# Nanobody designs against a papain-family peptidase domain

An isoleucine on one loop of the target is ringed by nanobody side chains in the starting model. The target is a Peptidase C1A papain C-terminal domain-containing protein from Chordata, and the sequence shown may be a single domain of it. Structures and outcomes here are computed rather than measured, with every verdict on binding drawn from a predicted interface.

Target sequence: MEQAFAYIKDNGGIDTEECYPYRAEVLQRAVGTIGPISVSIDASLASFRHYSHGVYDDPKCSPIKENHGVLAVGYGSSNGSDYWLVKNSWGTEWGMEGYIMMSRNKHNHCGIATAAVYPVV

Starting nanobody: QVQLVESGGGLVQAGGSLRLSCAASGRGFYIFRLGWFRQAPGKERDIVAAIIIRSGETYYADSVKGRFTISRDNAKNTVYLQMNSLKPEDTAVYYCNALIASRRTHEFGHSWGQGTQVTVSS

Modelled complex:
């Protein structure tokens, strides 16, 4: 299946860390219009493995040490914190019934916007 | 499968410079990010620098910021690490790494080079 999202992200050039909202908007648009999007994240931290609730935000989570494929299925805000709703593959006993809210619009937290793969309709 | 071949390592005096290169080859994969990791004796492998292929955006570890520059050529799939103002603590094996996905299965993965030694004498 061809990955149109990855090609769309190349159309305007990508900037420094300060252009984070620009990258997040491309992924946000894709999640909102296409549906679930496969992404790669840094899931290497103990804080991620032991996540239970809330918006995940660990400053050690790297935008470039992506090591785990997951599914971005939605986005929103909670108490002023923007997040991605992410479905993990570690079973329903992990996190919020298998889901995690991951910080959004915060310097490509955990690399969530770096690589995206989805079916073309 | 993606193959990564590093070159450019060697022995250099402190304050000197080296340029590493990494040639990526293979078919059937997207490559999203190329980067350099390093592993000093007795230490864990850790990130040095990375470049996002589609955007050209670069990232650096704090310890190398301002001294190292990652770049790629226009022919794609080859990246360079220009290492200036080298210090003895930069001594390590440097590995090229790629974040990839299969075009067929869409599974994410990584490819690693075999590494190139950099030794900085004091």
């Amino acid at each position: 299946m061809e990955q149109a999202f990855a090609y769309i992200k190349d159309n305007g050039g990508i900037d420094t860390e300060e252009c984070y909202p620009y990258r997040a908007e491309v992924l946000q648009r894709a999640v909102g219009t296409i549906g679930p999007i496969s992404v790669s994240i840094d899931a290497s931290l103990a804080s991620f493995r032991h996540y239970s609730h809330g918006v995940y935000d660990d400053p050690k989570c790297s935008p470039i040490k992506e090591n785990h494929g997951v599914l971005a299925v939605g986005y929103g805000s909670s108490n002023g914190s923007d997040y991605w709703l992410v479905k993990n593959s570690w079973g329903t006993e992990w996190g919020m019934e298998g889901y995690i809210m991951m910080s959004r619009n915060k310097h490509n937290h955990c690399g969530i916007a770096t690589a995206a793969v989805y079916p073309v309709v | 499968q993606v193959q990564l071949v590093e070159s450019g390592g060697g022995l250099v005096q402190a304050g000197g410079s080296l340029r590493l290169s990494c040639a990526a080859s293979g078919r059937g994969f997207y490559i999203f990010r190329l980067g350099w990791f390093r592993q000093a004796p007795g230490k864990e492998r850790d990130i040095v620098a990375a470049i996002i292929i589609r955007s050209g955006e670069t990232y650096y570890a704090d310890s190398v910021k301002g001294r190292f520059t990652i770049s790629r050529d226009n022919a794609k799939n080859t990246v360079y690490l220009q290492m200036n103002s080298l210090k003895p603590e930069d001594t390590a094996v440097y590995y090229c790494n790629a974040l990839i996905a299969s075009r067929r299965t869409h599974e994410f993965g990584h490819s690693w080079g075999q590494g190139t030694q950099v030794t900085v004498s004091s």

Numbering is sequential along each chain, not by an antibody scheme. At the start, binder Arg33, Ile47, Ala50 and Tyr59 surround that isoleucine, target Ile64. Binder Asp46 and Arg33 form salt bridges with target Lys65 and Glu66, respectively, while binder Phe108 lies across neighboring strands. Each design mutates the incumbent, the best nanobody so far, and is compared with it.

## 1. p.Arg103Lys + p.His106Gly

With p.Arg103Lys + p.His106Gly, both in CDR3, the modelled interaction gets stronger. Binder Arg103 has no steady contact, whereas Lys103 rests on target Gln3 and makes backbone-to-backbone hydrogen bonds with target Ala4 and Phe5. Binder His106 packs against target Val117; Gly106 only grazes it and Phe5. The pose shifts, and binder Tyr30 now hydrogen-bonds to target Gln3 and the Phe5 backbone and leans on Tyr7. A small, flexible glycine may let the loop settle, though neither mutation is tested alone. Both are carried forward.

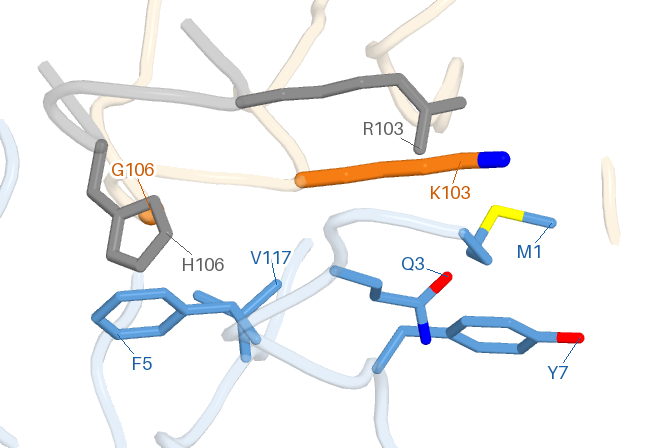
Binder p.Arg103Lys + p.His106Gly near target Gln3, Phe5 and Val117, with old side chains gray, new ones orange and target residues blue. Here and below, any dashes link polar atoms that lie close in one sampled model; only those that persist from model to model count as bonds in the text.

## 2. p.Leu34Met + p.Ser55Asp

The design with p.Leu34Met + p.Ser55Asp is predicted to bind more tightly. In CDR1, neither leucine nor methionine at 34 steadily touches the target. In CDR2, Ser55 lies against target Tyr22, while Asp55 meets target Cys19 and forms a salt bridge with the helix residue Arg23. Binder Leu99 gains contact with target Ser40, though binder Arg54 leaves target Tyr7 and binder Phe108 leaves target Gly69. The new charge pair is a plausible source of the gain. This design becomes the incumbent.

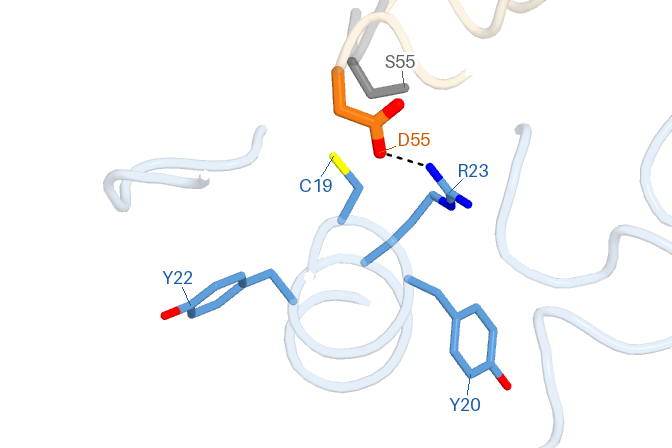
Binder p.Ser55Asp beside target Cys19, Tyr20, Tyr22 and Arg23.

## 3. p.Glu57Leu + p.Lys103Gln

Under p.Glu57Leu + p.Lys103Gln, the modelled interaction weakens. Binder Glu57 in CDR2 also forms a salt bridge with target Arg23, and uncharged Leu57 finds no steady partner. Gln103 keeps the packing and backbone hydrogen bonds of Lys103, while binder Leu99 slips off target Ser40. The lost salt bridge seems the likelier cause, and the incumbent stays.

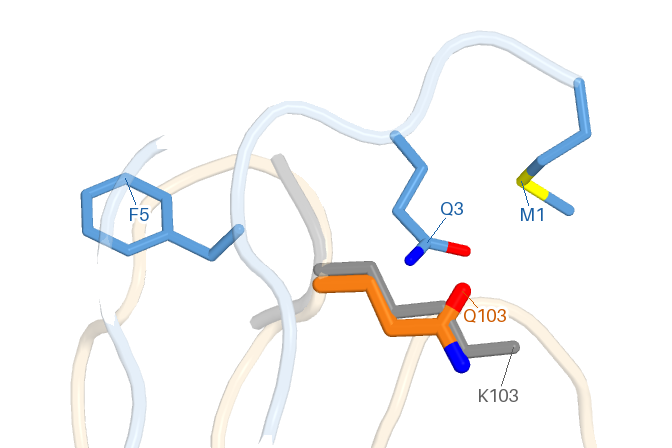
Binder p.Lys103Gln with target Met1, Gln3 and Phe5.

## 4. p.Ala50Gly + p.Tyr59Asn

The CDR2 pair p.Ala50Gly + p.Tyr59Asn is predicted to bind much more weakly. In the incumbent, Ala50 touches target Ile64, and Tyr59 covers target Pro63 and Ile64. The variant cannot be placed reliably, so its contacts are unknown. Removing a methyl group and an aromatic ring probably strips nonpolar cover from this loop. Neither mutation is kept.

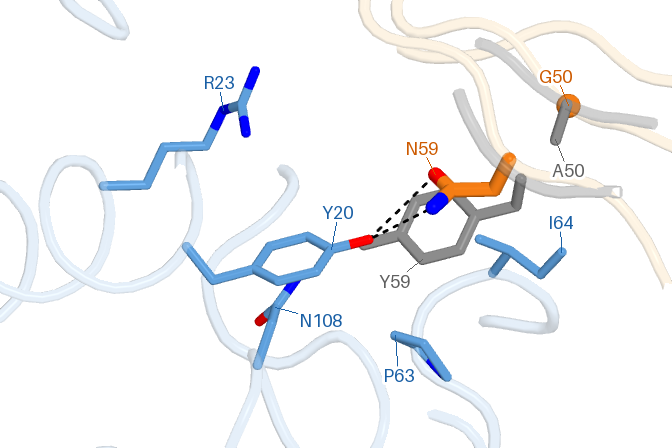
Binder p.Tyr59Asn + p.Ala50Gly, shown with target Tyr20, Arg23, Pro63 and Ile64.

## 5. p.Phe32Ser + p.Ala101Asp

Combining p.Phe32Ser + p.Ala101Asp makes the modelled interaction far weaker. Binder Phe32 in CDR1 sits against target Tyr7, Ala115 and Val117, and Ala101 in CDR3 just brushes that valine. No dependable pose emerges for the variant. Serine cannot fill the space of a phenyl ring, and aspartate would bring charge to a hydrophobic patch, so either could be responsible. The incumbent stands.

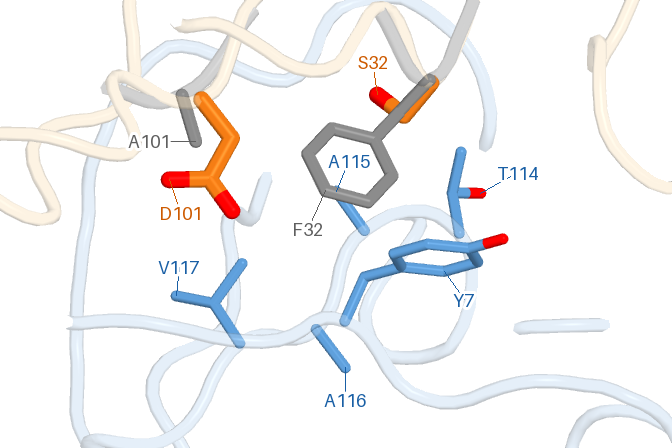
Binder p.Phe32Ser + p.Ala101Asp, laid onto the incumbent's pose near target Tyr7, Ala115 and Val117.

## 6. p.Asp55Ser + p.Arg104His

With p.Asp55Ser + p.Arg104His, the nanobody is predicted to bind more weakly. Returning to serine at 55 gives up the Cys19 contact and the Arg23 salt bridge on the target, leaving only a faint touch on Arg23. At CDR3 position 104, arginine and histidine alike skim the target's N-terminal segment. The missing charge pair is the more evident explanation, and both mutations are dropped.

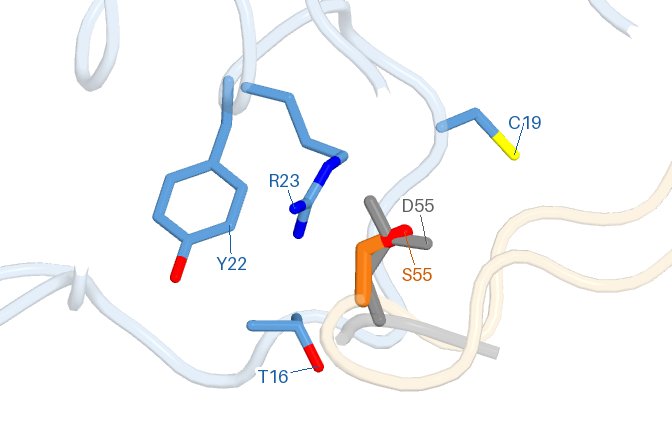
Binder p.Asp55Ser with target Thr16, Cys19, Tyr22 and Arg23.

## 7. p.Tyr30Gln + p.Arg33His

In CDR1, p.Tyr30Gln + p.Arg33His weakens the modelled interaction sharply. The incumbent's Tyr30 hydrogen-bonds to target Gln3 and the Phe5 backbone while lying along Phe5, Ala6, Tyr7 and Val117. Its Arg33 packs on target Ile64, hydrogen-bonds to that residue's backbone and pairs with Glu66. The variant's placement is uncertain. Glutamine lacks the ring, and histidine is shorter than arginine and mostly neutral, so both anchors may suffer. The incumbent remains.

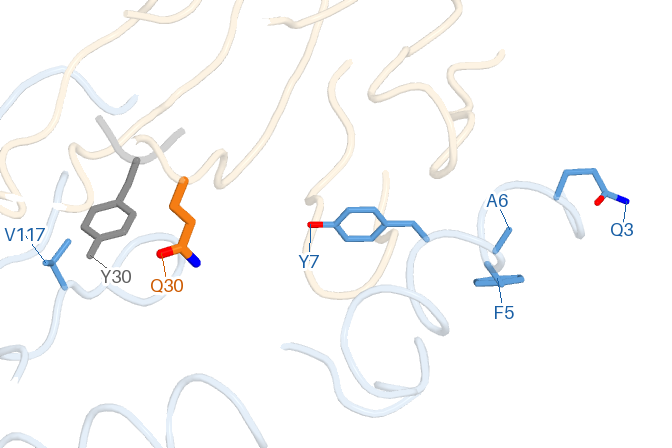
Binder p.Tyr30Gln near target Gln3, Phe5, Ala6, Tyr7 and Val117.

## 8. p.Ser102Asp + p.His110Asn

In CDR3, p.Ser102Asp + p.His110Asn strengthens the modelled interaction. Ser102 grazes target Phe5, while Asp102 has no steady contact. Asn110 keeps the hydrogen bond that His110 makes to the backbone of target Glu66, a job that suits a compact amide. Binder Phe108 also picks up contact with target Val117. These small differences do not clearly explain the gain. Both mutations join the incumbent.

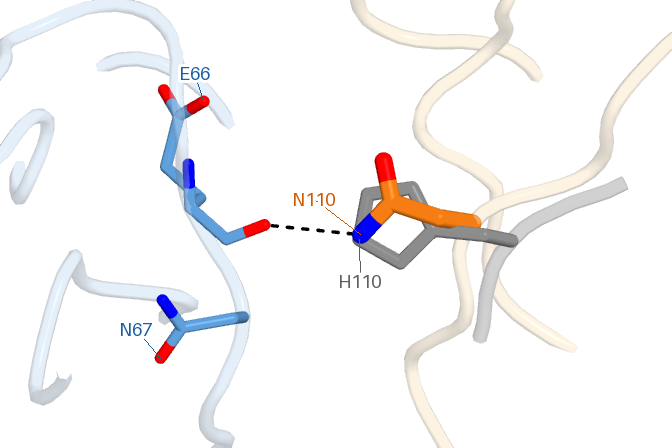
Binder p.His110Asn beside target Glu66 and Asn67.

## 9. p.Asp55Ser + p.Arg104Ala

Weaker binding is predicted for p.Asp55Ser + p.Arg104Ala. Binder Ser55 rests on target Tyr20 instead of engaging Cys19 and Arg23, and binder Ile52 loses its own contact with that arginine. Ala104, like Arg104, hardly reaches target Ala4 and Phe5. The echo of design 6 points to Asp55, although both designs also remove Arg104. The incumbent is retained.

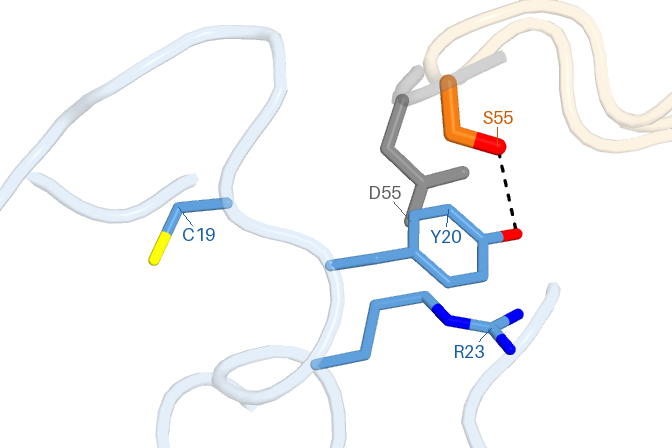
Binder p.Asp55Ser with target Cys19, Tyr20 and Arg23.

## 10. p.Asp55Leu + p.Phe108Leu

The modelled interaction becomes much weaker with p.Asp55Leu + p.Phe108Leu. Binder Leu55 lies against target Arg23 but cannot pair with its charge, and binder Ile52 and Glu57 both lose hold of that arginine. In CDR3, Leu108 still covers target Ser38, Val39, Ser40 and Val117 but misses Ala115, which Phe108 reaches. Binder Arg54 gains contact with target Lys9, apparently too little to offset losses in both regions. Neither leucine is adopted.

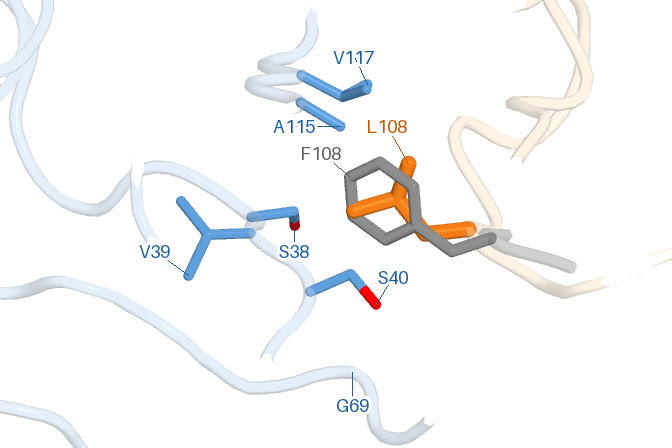
Binder p.Phe108Leu over target Ser38, Val39, Ser40, Ala115 and Val117.

## 11. p.Tyr30Gly + p.Gly106Lys

A nanobody carrying p.Tyr30Gly + p.Gly106Lys is predicted to bind far more weakly. Gly30 keeps none of the tyrosine's hydrogen bonds or packing along the target's N-terminal segment. Lys106 presses on target Val117, as His106 does in the starting design, and the pose shifts. Binder Phe32 leaves target Tyr7, binder Ile52 leaves target Arg23, and binder Lys103 loses its backbone bond to target Ala4. The lost ring, the bulk at 106 or both may undo the arrangement from design 1. The incumbent stays.

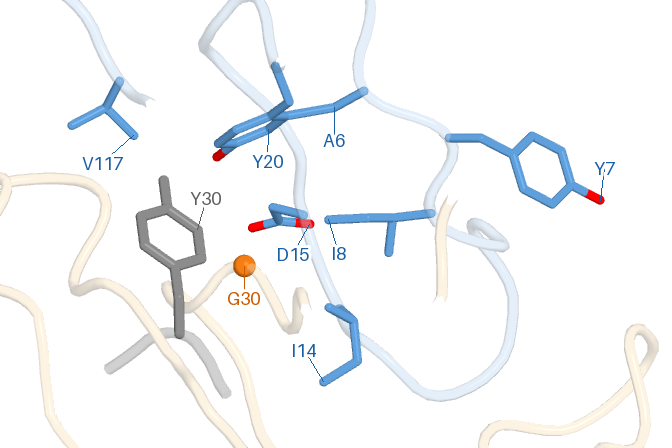
Binder p.Tyr30Gly, shown with target Ala6, Tyr7, Ile8 and Val117.

## 12. p.Leu99Met + p.Phe108Ile

For p.Leu99Met + p.Phe108Ile, the modelled interaction is far weaker. In the incumbent's CDR3, Leu99 touches target Ser40 and Glu66, and Phe108 spans the strand surface from target Ser38–Ser40 to Ala115 and Val117. The variant has no trustworthy pose. Both replacements are hydrophobic, which suggests that shape matters too: branched isoleucine cannot mimic a flat ring, and methionine is more flexible than leucine. Both are discarded.

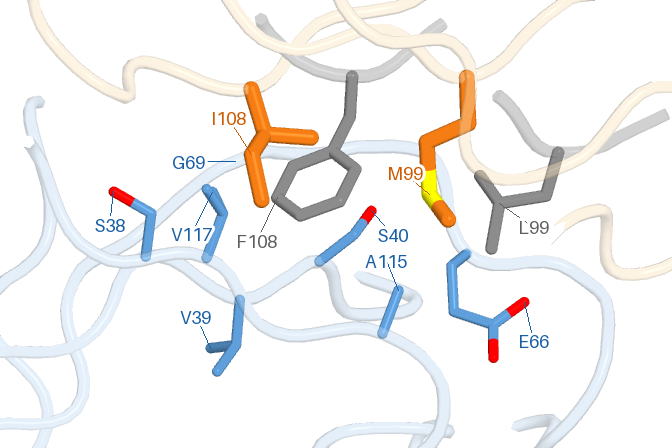
Binder p.Phe108Ile + p.Leu99Met near target Ser38, Val39, Ser40, Glu66 and Val117.

## 13. p.Phe32Trp + p.Arg104Asn

Introducing p.Phe32Trp + p.Arg104Asn gives much weaker predicted binding. The incumbent's Phe32 fits against target Tyr7, Ala115 and Val117, while its Arg104 only skirts target Glu2, Ala4 and Phe5. The model cannot confidently dock the variant. Tryptophan may be too large where serine, in design 5, may be too small, though a role for Arg104 cannot be excluded. The incumbent is unchanged.

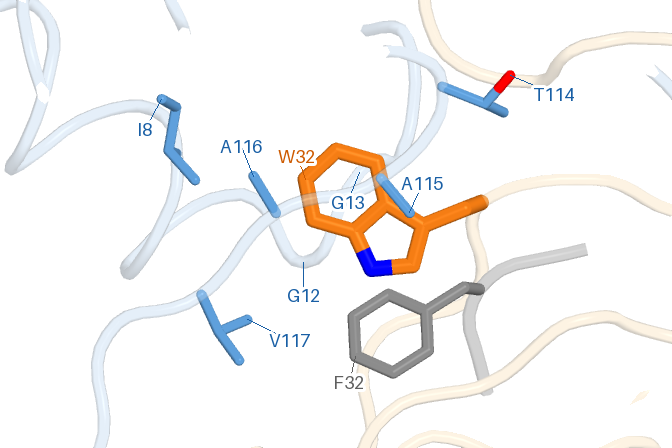
Binder p.Phe32Trp with target Ile8, Thr114, Ala115 and Val117.

## 14. p.Ile52Val + p.Asn110Tyr

With p.Ile52Val + p.Asn110Tyr, the modelled interaction weakens greatly. Binder Ile52 in CDR2 packs against target Arg23 and Thr114, and binder Asn110 hydrogen-bonds to the target's Glu66 backbone. No reliable arrangement is found for the variant. Valine shortens the reach at 52, and tyrosine may crowd a spot that accepts histidine or asparagine. The effects cannot be separated, and neither mutation is kept.

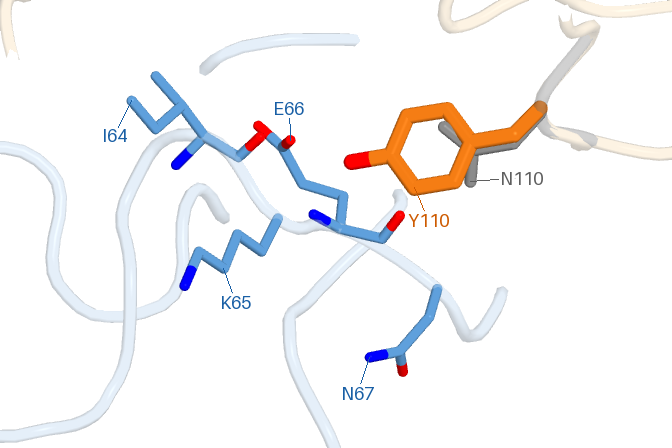
Binder p.Asn110Tyr, laid onto the incumbent's pose beside target Ile64, Lys65, Glu66 and Asn67.

## 15. p.Phe32Trp + p.Glu57Leu

Together, p.Phe32Trp + p.Glu57Leu are predicted to make the nanobody bind far more weakly. They alter the ring that meets target Tyr7, Ala115 and Val117 and remove an acidic partner of target Arg23. The variant's pose is unresolved. Since Leu57 accompanies a smaller decline in design 3, and Trp32 a large one in design 13, the oversized ring is the stronger suspect. The incumbent holds.

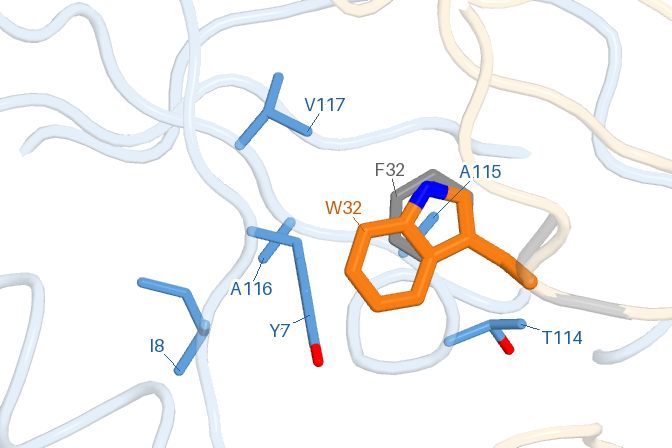
Binder p.Phe32Trp, laid onto the incumbent's pose near target Tyr7, Ala115 and Val117.

## 16. p.Asp55Val + p.Thr105Trp

The modelled interaction gets weaker with p.Asp55Val + p.Thr105Trp. Binder Val55 gives up target Cys19 and the Arg23 salt bridge and only brushes target Asp10 and Thr16; binder Ile52 also leaves that arginine. In CDR3, Trp105 grazes target Phe5 just as Thr105 does, despite its bulk. Losing the negative charge at 55 again seems the likeliest cause. Both mutations are set aside.

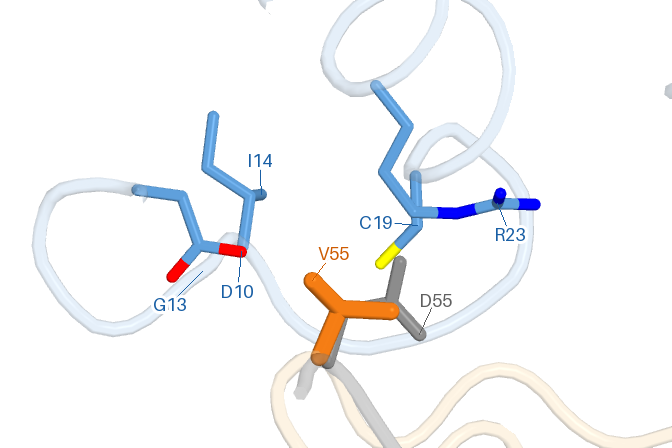
Binder p.Asp55Val with target Asp10, Cys19 and Arg23.

## 17. p.Leu99Lys + p.Phe108His

Predicted binding for p.Leu99Lys + p.Phe108His is far weaker. Binder Leu99 and Phe108 supply nonpolar packing, the first on target Ser40 and Glu66, the second across the adjoining strands. The variant yields no credible pose, so nothing shows Lys99 pairing with that glutamate. A charged chain and a smaller, polar ring probably cover this surface poorly. The incumbent stays.

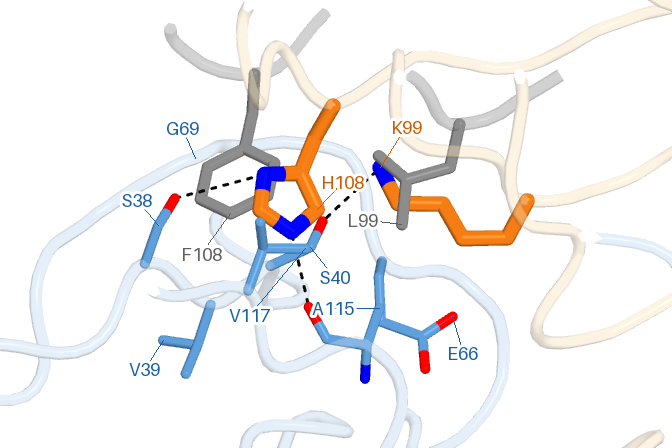
Binder p.Phe108His + p.Leu99Lys near target Ser38, Val39, Ser40, Glu66 and Val117.

## The best design and what the target wants

The best design overall is design 8, which carries p.Leu34Met + p.Ser55Asp + p.Ser102Asp + p.Arg103Lys + p.His106Gly + p.His110Asn. It has a confidently modelled interface and is predicted to bind much more tightly than the starting nanobody.

Final nanobody: QVQLVESGGGLVQAGGSLRLSCAASGRGFYIFRMGWFRQAPGKERDIVAAIIIRDGETYYADSVKGRFTISRDNAKNTVYLQMNSLKPEDTAVYYCNALIADKRTGEFGNSWGQGTQVTVSS

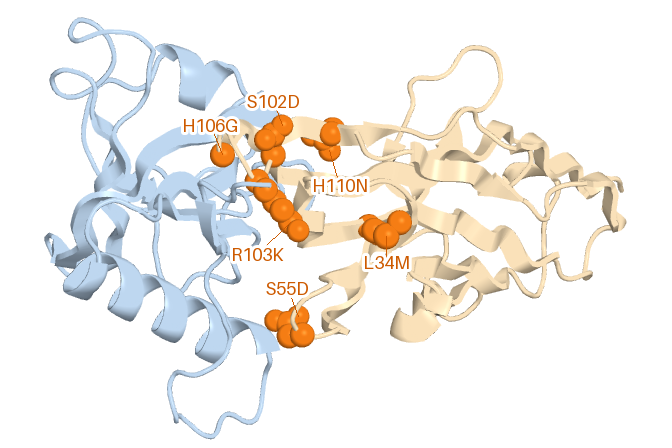
The whole final complex, with the target pale blue, the binder pale orange and side chains that differ from the start as orange spheres.

Because every mutation comes paired with another, preferences at single positions are inferences. The predictions favor aromatic side chains of a particular size on the target's strands: binder Tyr30 along target Phe5–Tyr7, binder Phe32 against target Tyr7, Ala115 and Val117, and binder Phe108 across target Ser38–Ser40, Ala115 and Val117. They also favor acidic binder residues at 55 and 57 facing target Arg23, with binder Ile52 packed alongside.

Around the target's Pro63–Glu66 loop, the favored designs keep nonpolar cover from binder Ile47, Ala50, Tyr59 and Leu99, salt bridges from binder Arg33 and Asp46, and a compact hydrogen-bonding side chain at 110. Ile47 and Asp46, both in the framework, are never varied. In CDR3, the models favor glycine at 106 and a backbone at 103 that pairs with target Ala4 and Phe5.

The predictions argue against shrinking or replacing the key rings, enlarging Phe32, neutralizing Asp55 or Glu57, thinning the cover on target Ile64, and adding bulk at binder positions 106 or 110.